Researcher: The target is a gamma-glutamylcyclotransferase family protein from Gammaproteobacteria.

Target sequence: MSDRVFVYGTLRRGEVNHHLMSGAEYCGEHVTLPRYRMIHLGAYPGVVEGGNTAIVGEIYRVNGQQFTQLDRLEDYPRLYNRKLIPTPWGSAWIYTYRGVRNGRPVIPGGDWLGQQRPGPFSLY

Starting nanobody sequence: QVQLQQSGGGLVQAGGSLRLSCAASGRTSSIHSVGWFRQAPGKEREFVGGIYIKSGDTTYADSVRGRFTISRDDAKATVYLQMNSLKPEDTAVYYCATVLVWYERGTKQVEAIWGQGTQVTVSS

Here is the predicted structure of the unmutated complex.
């Protein structure tokens, strides 16, 4: 059973929900194999399977209470599901988005922090 | 830039073996990981296995674990997929994909490059 999570959105360092990682051991940055798509959901991203994008994120080691809090944040299993992916620190959980994705902008670099966020002018 | 050339596919009887090659050329020092994927007619593309170049760590889909092995030849910038004990359900177009990671002025860049695909057909 893995106690590692791969976070790619609002839980990353400097993001609005990062306080939920307080006390968790930071393992390092990780880039996945290119089997995903990252979509822009407004205030947060979603990762879905079936695309050609590698996802950029961070690996943390969490305890059981923190893991429960992450499941609540992600509204698991309704809004997000989760699955194990390999990392240099062993298997880690990635949350995968289950909601409506039609018409949502794609984040082509797979890095929530590494792109300028869409604003009113990004549509042009 | 990086380009990928795949080779090694073909027709084989069930129980047989094939080795697929994914040869990279160009700025190969940027290669972070290589993944193998397959897509059978009428099915979604599925992950087969992958290797992280720096660590040498490999991972495999459950359907191929114990039968398929990923290896590499760093001097040739080539990754191999050794497929043993082949079954008719392994019939698919196989793709290799690389994740490139590099830094420009301190900014991480991530790109995925895909091979052209090679047909593997396993007859009963």
């Amino acid at each position: 059973m893995s106690d590692r999570v791969f976070v790619y959105g609002t839980l990353r360092r400097g993001e609005v929900n990062h306080h939920l990682m307080s006390g968790a051991e930071y393992c390092g940055e990780h880039v996945t194999l290119p089997r995903y798509r990252m979509i822009h959901l407004g205030a947060y991203p979603g990762v879905v399977e079936g695309g050609n994008t590698a996802i950029v994120g961070e690996i943390y080691r969490v305890n059981g209470q923190q893991f429960t809090q992450l499941d609540r944040l992600e509204d698991y299993p309704r809004l997000y599901n989760r699955k194990l992916i390999p990392t240099p620190w062993g298997s880690a959980w990635i949350y995968t988005y289950r909601g409506v994705r039609n018409g949502r902008p794609v984040i082509p670099g797979g890095d929530w922090l590494g792109q300028q966020r869409p604003g009113p002018f990004s549509l042009y | 830039q990086v380009q990928l050339q795949q080779s090694g596919g073909g027709l084989v009887q069930a129980g047989g073996s094939l080795r697929l090659s994914c040869a990279a050329s160009g700025r190969t020092s940027s290669i972070h990981s290589v993944g193998w994927f397959r897509q059978a007619p009428g099915k979604e593309r599925e992950f087969v296995g992958g290797i992280y170049i720096k660590s040498g760590d490999t991972t495999y889909a459950d359907s191929v674990r114990g039968r398929f092995t990923i290896s590499r030849d760093d001097a040739k910038a080539t990754v191999y997929l050794q497929m043993n004990s082949l079954k008719p359900e392994d019939t698919a177009v196989y793709y290799c994909a690389t994740v490139l990671v590099w830094y420009e002025r301190g900014t991480k860049q991530v790109e995925a490059i895909w091979g052209q695909g090679t047909q593997v057909t396993v007859s009963s």

Structures and outcomes alike are computed here: each result is a predicted shift in binding, and none has been measured.

Researcher: Take G35V first. What does G35 do before the change?

Modeller: G35 sits in the binder's CDR1 and only grazes L33 of the target. With valine there, predicted binding is weaker, so the starting design remains the best design so far. The model doesn't settle on a reliable pose for the mutant, so there are no new contacts to read. A likely reason is bulk: glycine has no side chain, and valine puts one where there may be little room.

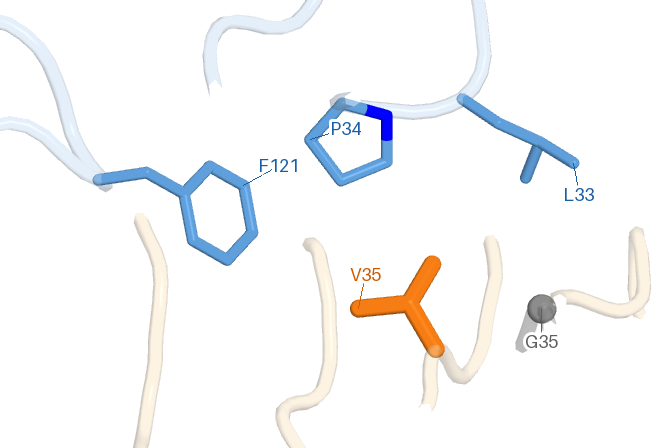
G35V in CDR1, with the old residue in gray, the new one in orange and target residues L33, P34 and F121 in blue. These views use one predicted model apiece and draw its polar contacts as dashes; the text follows the consensus of the predictions, so the two can differ.

Researcher: Next is A112T, near the end of CDR3. What does A112 touch?

Modeller: The small side chain of A112 rests against P34 of the target. The change to threonine is predicted to strengthen binding, and A112T is carried forward in the best design so far. T112 still lies against P34. Elsewhere, the binder's H32 gains a hydrogen bond to the backbone of the target's V31, while T59 loses its contact with P86. Threonine is larger than alanine, so it may simply cover P34 better.

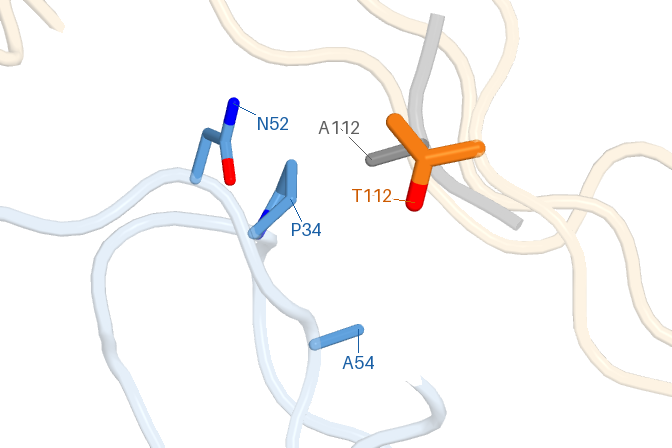
A112T in CDR3, shown with target residues P34, N52 and A54.

Researcher: Now a triple mutant, Y52Q/V99L/V110N. What is at stake at those positions?

Modeller: Quite a lot of the interface. Y52, in CDR2, lies against the target's H30, T32 and L33 and hydrogen-bonds to the backbone of L33. In CDR3, V99 contacts P34 and A54, and V110 contacts V31. Predicted binding is much weaker for the mutant, and the best design so far stays as it is. No trustworthy pose comes out, so the new contacts are unknown. Losing an aromatic ring at 52 and placing a polar side chain at 110, facing V31, could both hurt, but the three changes can't be separated.

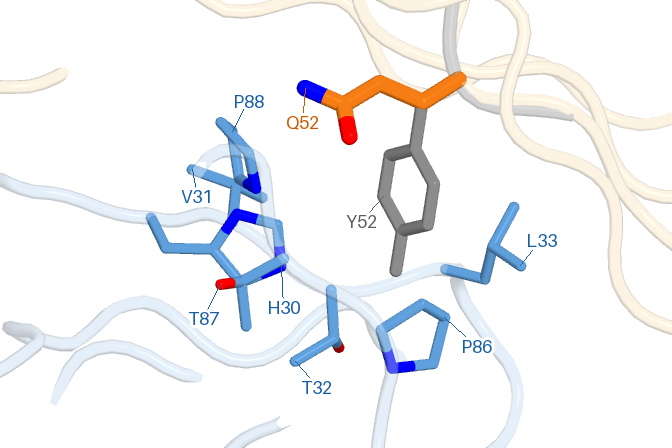
Y52Q laid onto the earlier design's pose, near target residues H30, V31, T32, L33, P86, T87 and P88.

Researcher: What about V110 on its own, as V110I?

Modeller: V110 packs against the target's V31. Isoleucine leaves predicted binding about the same, and the change isn't adopted. I110 makes only light contact with V31 and V56. Both side chains are nonpolar and close in size, which probably explains why so little changes.

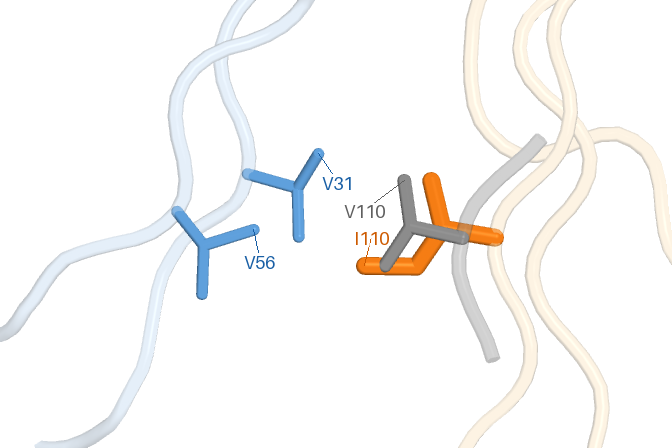
V110I in CDR3, beside target residues V31 and V56.

Researcher: The next mutant is T59K/V99T/Y103M. What do the three old residues touch?

Modeller: T59, in CDR2, makes slight contact with L33 and P86 of the target. V99 rests on P34 and A54, and Y103, in CDR3, just reaches E29. Together the changes are predicted to weaken binding greatly, so they are dropped. The mutant's pose is too uncertain to read. V99T swaps a nonpolar side chain for a polar one of similar size, beside a proline and an alanine, which may contribute. Nothing here shows how much each change matters.

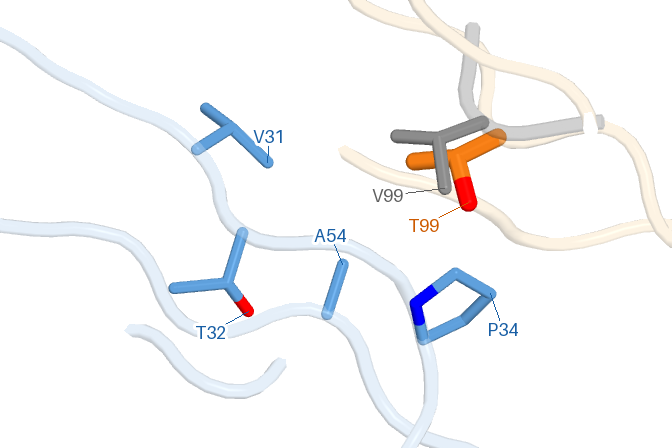
V99T in CDR3, with target residues V31, T32, P34 and A54.

Researcher: And V99P alone?

Modeller: Here the contact with P34 and A54 passes from valine to proline. Predicted binding is nearly level with the best design so far, which is kept. P99 holds on to P34 and A54 and adds V31, and the binder's R45 gains contact with N52. Against that, H32 loses both its hydrogen bond to the V31 backbone and its packing on V31, and Y52 no longer touches T32. Proline is compact and nonpolar, like valine, and the gains and losses may roughly cancel.

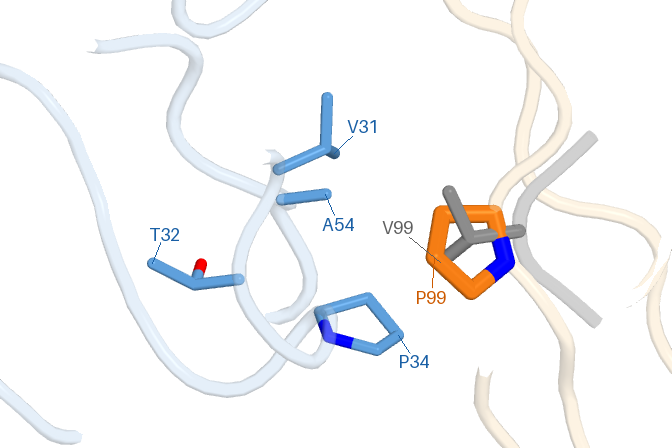
V99P in CDR3, with target residues V31, T32, P34 and A54.

Researcher: Return to Y52, this time as the single change Y52R.

Modeller: That replaces the ring that covers H30, T32 and L33 and bonds to the L33 backbone. Predicted binding is much weaker, and the best design so far keeps its tyrosine. The model offers no dependable pose. Arginine is long, flexible and positively charged, so it probably can't stand in for a flat aromatic ring against this largely uncharged patch.

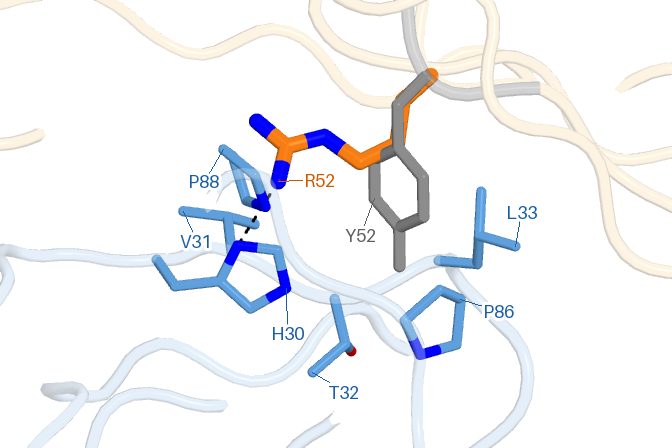
Y52R in CDR2, near target residues H30, V31, T32, L33, P86 and P88.

Researcher: What happens with S33D/G35Q/T112Q?

Modeller: Two of these are in CDR1, where S33 lightly touches the target's T32 and L33 and G35 skims L33. The third, T112, packs on P34. The mutant is predicted to bind much more weakly, and none of the three is kept. Its placement on the target is unclear, so contacts can't be compared. A negative charge at 33 beside a leucine is an unpromising match, and glutamine adds bulk at 35, but the blame can't be divided.

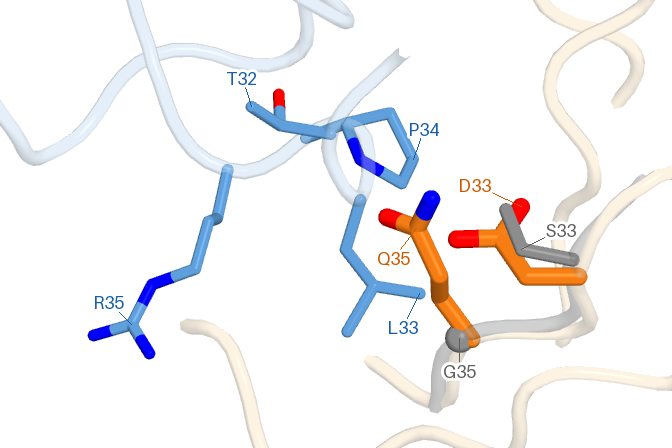
S33D and G35Q laid onto the earlier design's pose, with target residues T32, L33, P34 and R35.

Researcher: Now S33L/G35S/V99P, which brings proline back at 99.

Modeller: S33 and G35 make only faint contact with the target, S33 with T32 and L33 and G35 with L33, while V99 sits on P34 and A54. This combination is predicted to weaken binding by a large margin, and the best design so far is unchanged. Once more no pose can be trusted. Since V99P alone is nearly neutral, the trouble more likely lies in the CDR1 changes or in how the three combine. Both CDR1 changes add bulk.

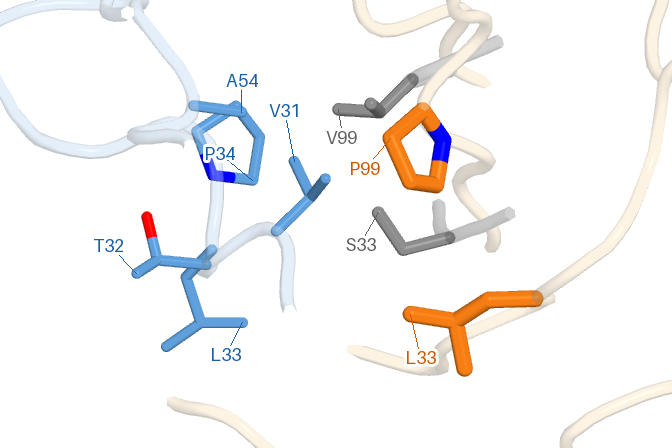
S33L and V99P, with target residues V31, T32, L33, P34 and A54.

Researcher: How does G35M/Y103R/V110N fare?

Modeller: The old residues are G35, grazing L33; Y103, lightly touching E29; and V110, packed on V31. Predicted binding falls sharply, and the changes are discarded. The predicted complex is too unsure to show what replaces those contacts. An arginine at 103 might be expected to suit the acidic E29, but any such benefit doesn't rescue the mutant. The polar asparagine near V31 and the long methionine at 35 are both plausible problems, not isolated ones.

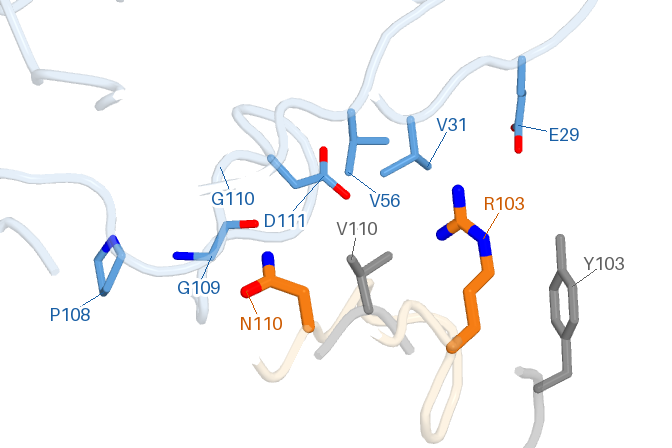
Y103R and V110N laid onto the earlier design's pose, with target residues E29, V31, V56, P108, G109, G110 and D111.

Researcher: Y52W keeps an aromatic ring at 52. What does that do?

Modeller: The tyrosine's contacts are with H30, T32 and L33, plus the hydrogen bond to the L33 backbone. With tryptophan, predicted binding is weaker, though not drastically so, and Y52 stays. This time the pose is readable. W52 packs on H30, L33, P86 and P88 and hydrogen-bonds to the backbone of V31 instead. T59 regains P86, but V110 loses V31. The larger ring may shift its surroundings, so that new contacts come at the expense of old ones.

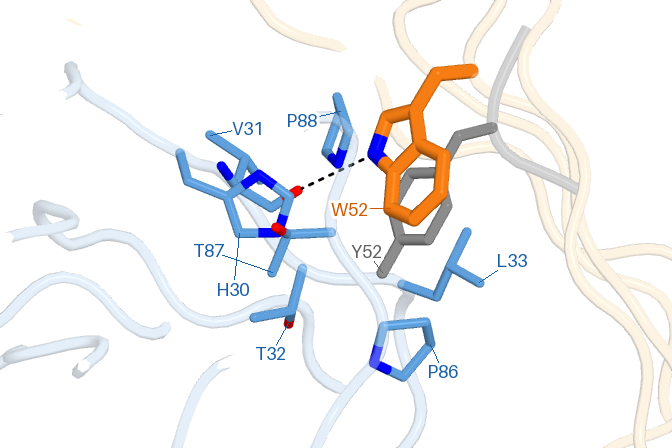
Y52W in CDR2, with target residues H30, V31, T32, L33, P86, T87 and P88.

Researcher: Try V99Q, a single change in CDR3.

Modeller: V99 is the residue resting on P34 and A54. Glutamine there is predicted to weaken binding severely, so valine remains. The model reaches no firm pose. Glutamine is both longer and more polar than valine, and either property could be a poor match for a proline and an alanine.

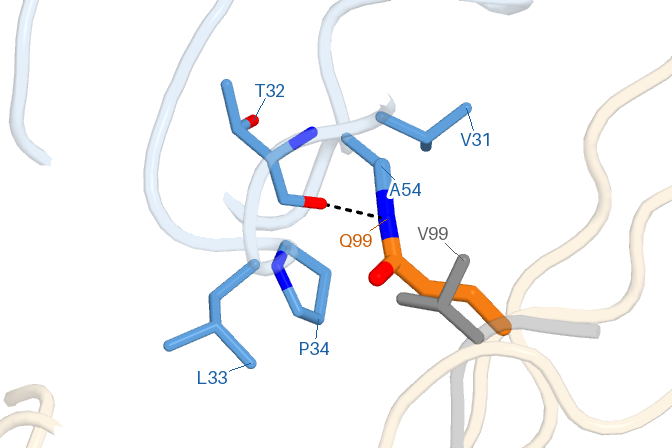
V99Q in CDR3, with target residues V31, T32, L33, P34 and A54.

Researcher: And G35V/Y52N/A97G?

Modeller: G35 brushes L33, and Y52 makes its broad contact with H30, T32 and L33 along with the L33 backbone bond. A97, in CDR3, barely reaches P34. The triple mutant has much weaker predicted binding, and the best design so far stands. Its pose is unreliable. G35V is already unfavorable alone, and asparagine is too small to replace the tyrosine ring, so both may contribute. The part played by A97G is unknown.

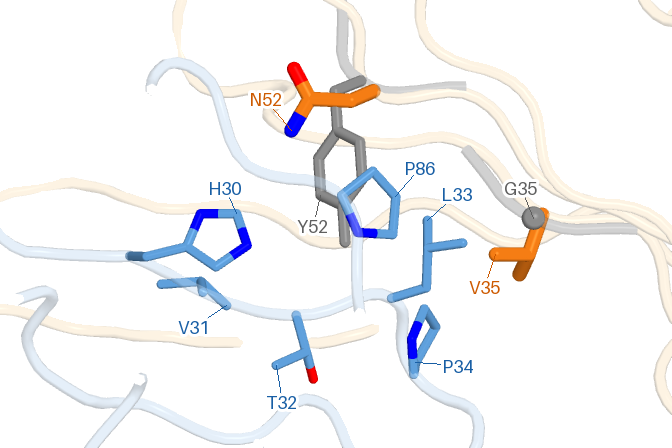
Y52N and G35V, with target residues H30, V31, T32, L33, P34 and P86.

Researcher: V99I is a subtler change, one nonpolar side chain for another.

Modeller: It adds just one carbon to the side chain that meets P34 and A54. Even so, predicted binding is much weaker, and V99 is retained. No settled pose emerges to show why. Since isoleucine is as nonpolar as valine, its extra size is the likelier problem, which would fit with compact proline being tolerated.

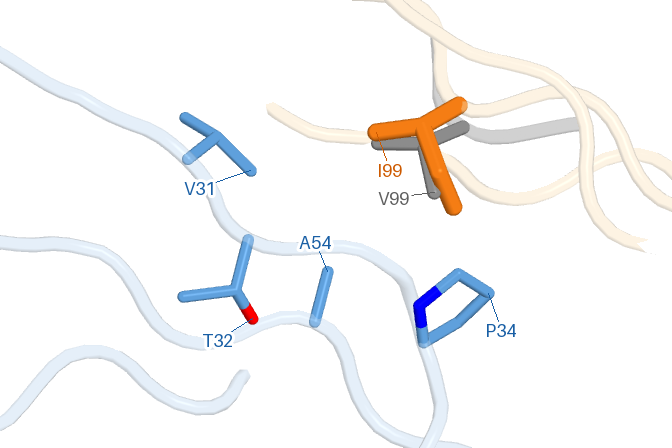
V99I in CDR3, with target residues V31, T32, P34 and A54.

Researcher: Next, H32Y/K108L/E111T. What do those residues do now?

Modeller: H32, in CDR1, packs on V31 and hydrogen-bonds to its backbone. K108, in CDR3, forms a salt bridge with E29 of the target, and E111 has no steady contact with it. Predicted binding is much stronger, and all three changes join A112T in the best design so far. Y32 now packs on H30 and V31 and hydrogen-bonds to H30. L108 gives up the salt bridge for light contact with E29, V31 and V56, and T111 still touches nothing steadily. T59 gains P86, while Y52 loses T32. Tyrosine's larger aromatic ring may account for the wider CDR1 contact, but the gain belongs to the three changes together.

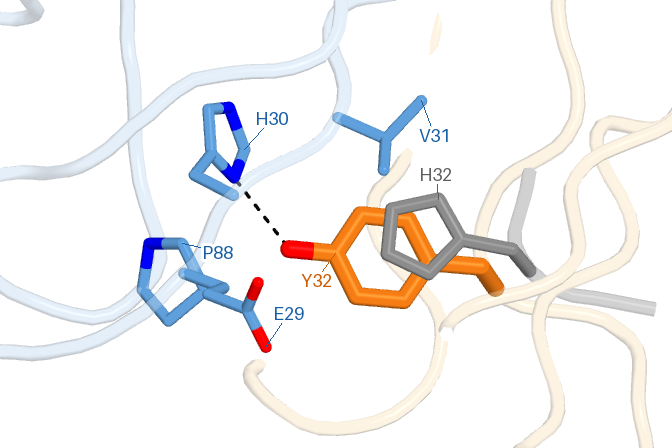
H32Y in CDR1, with target residues E29, H30, V31 and P88.

Researcher: Then Y32H/T107I/T112A, which restores two of the starting residues.

Modeller: Y32 is the residue packed on H30 and V31 and bonded to H30. T107, in CDR3, has no steady target contact, and T112 packs on P34. The mutant is predicted to bind far more weakly, so Y32 and T112 stay. H32 returns to V31 and its backbone but loses H30, A112 no longer holds P34, and I107 touches nothing steadily. The smaller side chains at 32 and 112 probably cover less of the target, though T107I clouds the comparison.

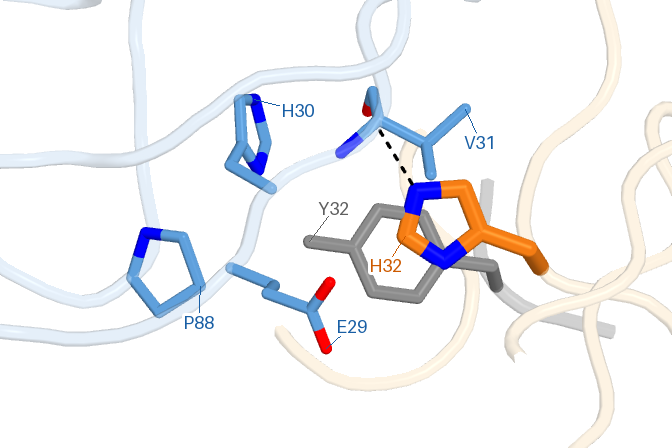
Y32H in CDR1, with target residues E29, H30, V31 and P88.

Researcher: What does S33A do to the best design so far?

Modeller: S33 makes only slight contact with the target's L33. Removing its hydroxyl is predicted to strengthen binding, and S33A is carried forward. A33 still touches L33 just as lightly. Y52 regains T32, while T59 loses P86. A less polar side chain may suit the leucine better, though the contacts explain the gain only in part.

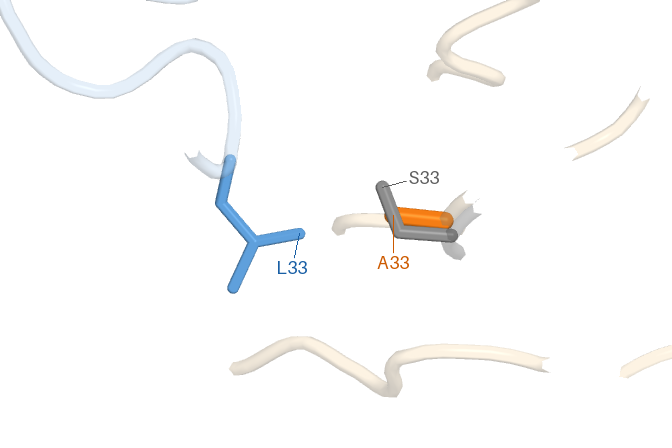
S33A in CDR1, beside target residue L33.

Researcher: Which design is best overall?

Modeller: This last mutant is. It carries H32Y, S33A, K108L, E111T and A112T, and its predicted binding is much stronger than the starting design's.

Final nanobody sequence: QVQLQQSGGGLVQAGGSLRLSCAASGRTSSIYAVGWFRQAPGKEREFVGGIYIKSGDTTYADSVRGRFTISRDDAKATVYLQMNSLKPEDTAVYYCATVLVWYERGTLQVTTIWGQGTQVTVSS

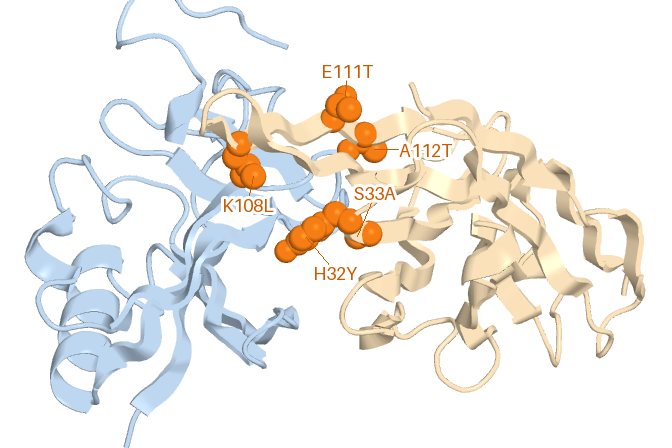
The whole final complex, with the target in pale blue, the binder in pale orange and the side chains that differ from the start as orange spheres.

Researcher: So what does this target want from a binder?

Modeller: The predictions favor a mostly nonpolar and aromatic surface, closely fitted to the stretch from H30 to P34. Position 52 wants tyrosine, which covers H30, T32, L33 and P86 and bonds to the L33 backbone. Tryptophan is weaker there and arginine much weaker, while asparagine and glutamine appear only in losing combinations.

Position 99 wants something compact and nonpolar against P34 and A54. Valine and proline are about equal, but isoleucine and glutamine cost a great deal. Position 110 accepts valine or isoleucine near V31 and V56; asparagine is best avoided, though it was never tested alone.

In CDR1, glycine is favored at 35, since valine alone weakens predicted binding and every other replacement appears in a losing group. Alanine beats serine at 33, and larger or charged side chains there look risky. Tyrosine at 32 reaches both H30 and V31, but its benefit was never separated from its companions.

At 112, threonine is preferred to alanine against P34. The salt bridge from K108 to E29 appears dispensable, at least alongside H32Y and E111T; in the final design, Y103 hydrogen-bonds to E29 instead. F37, F47, V101 and W114 also contact the target, but they were never varied, so keeping them is the cautious choice.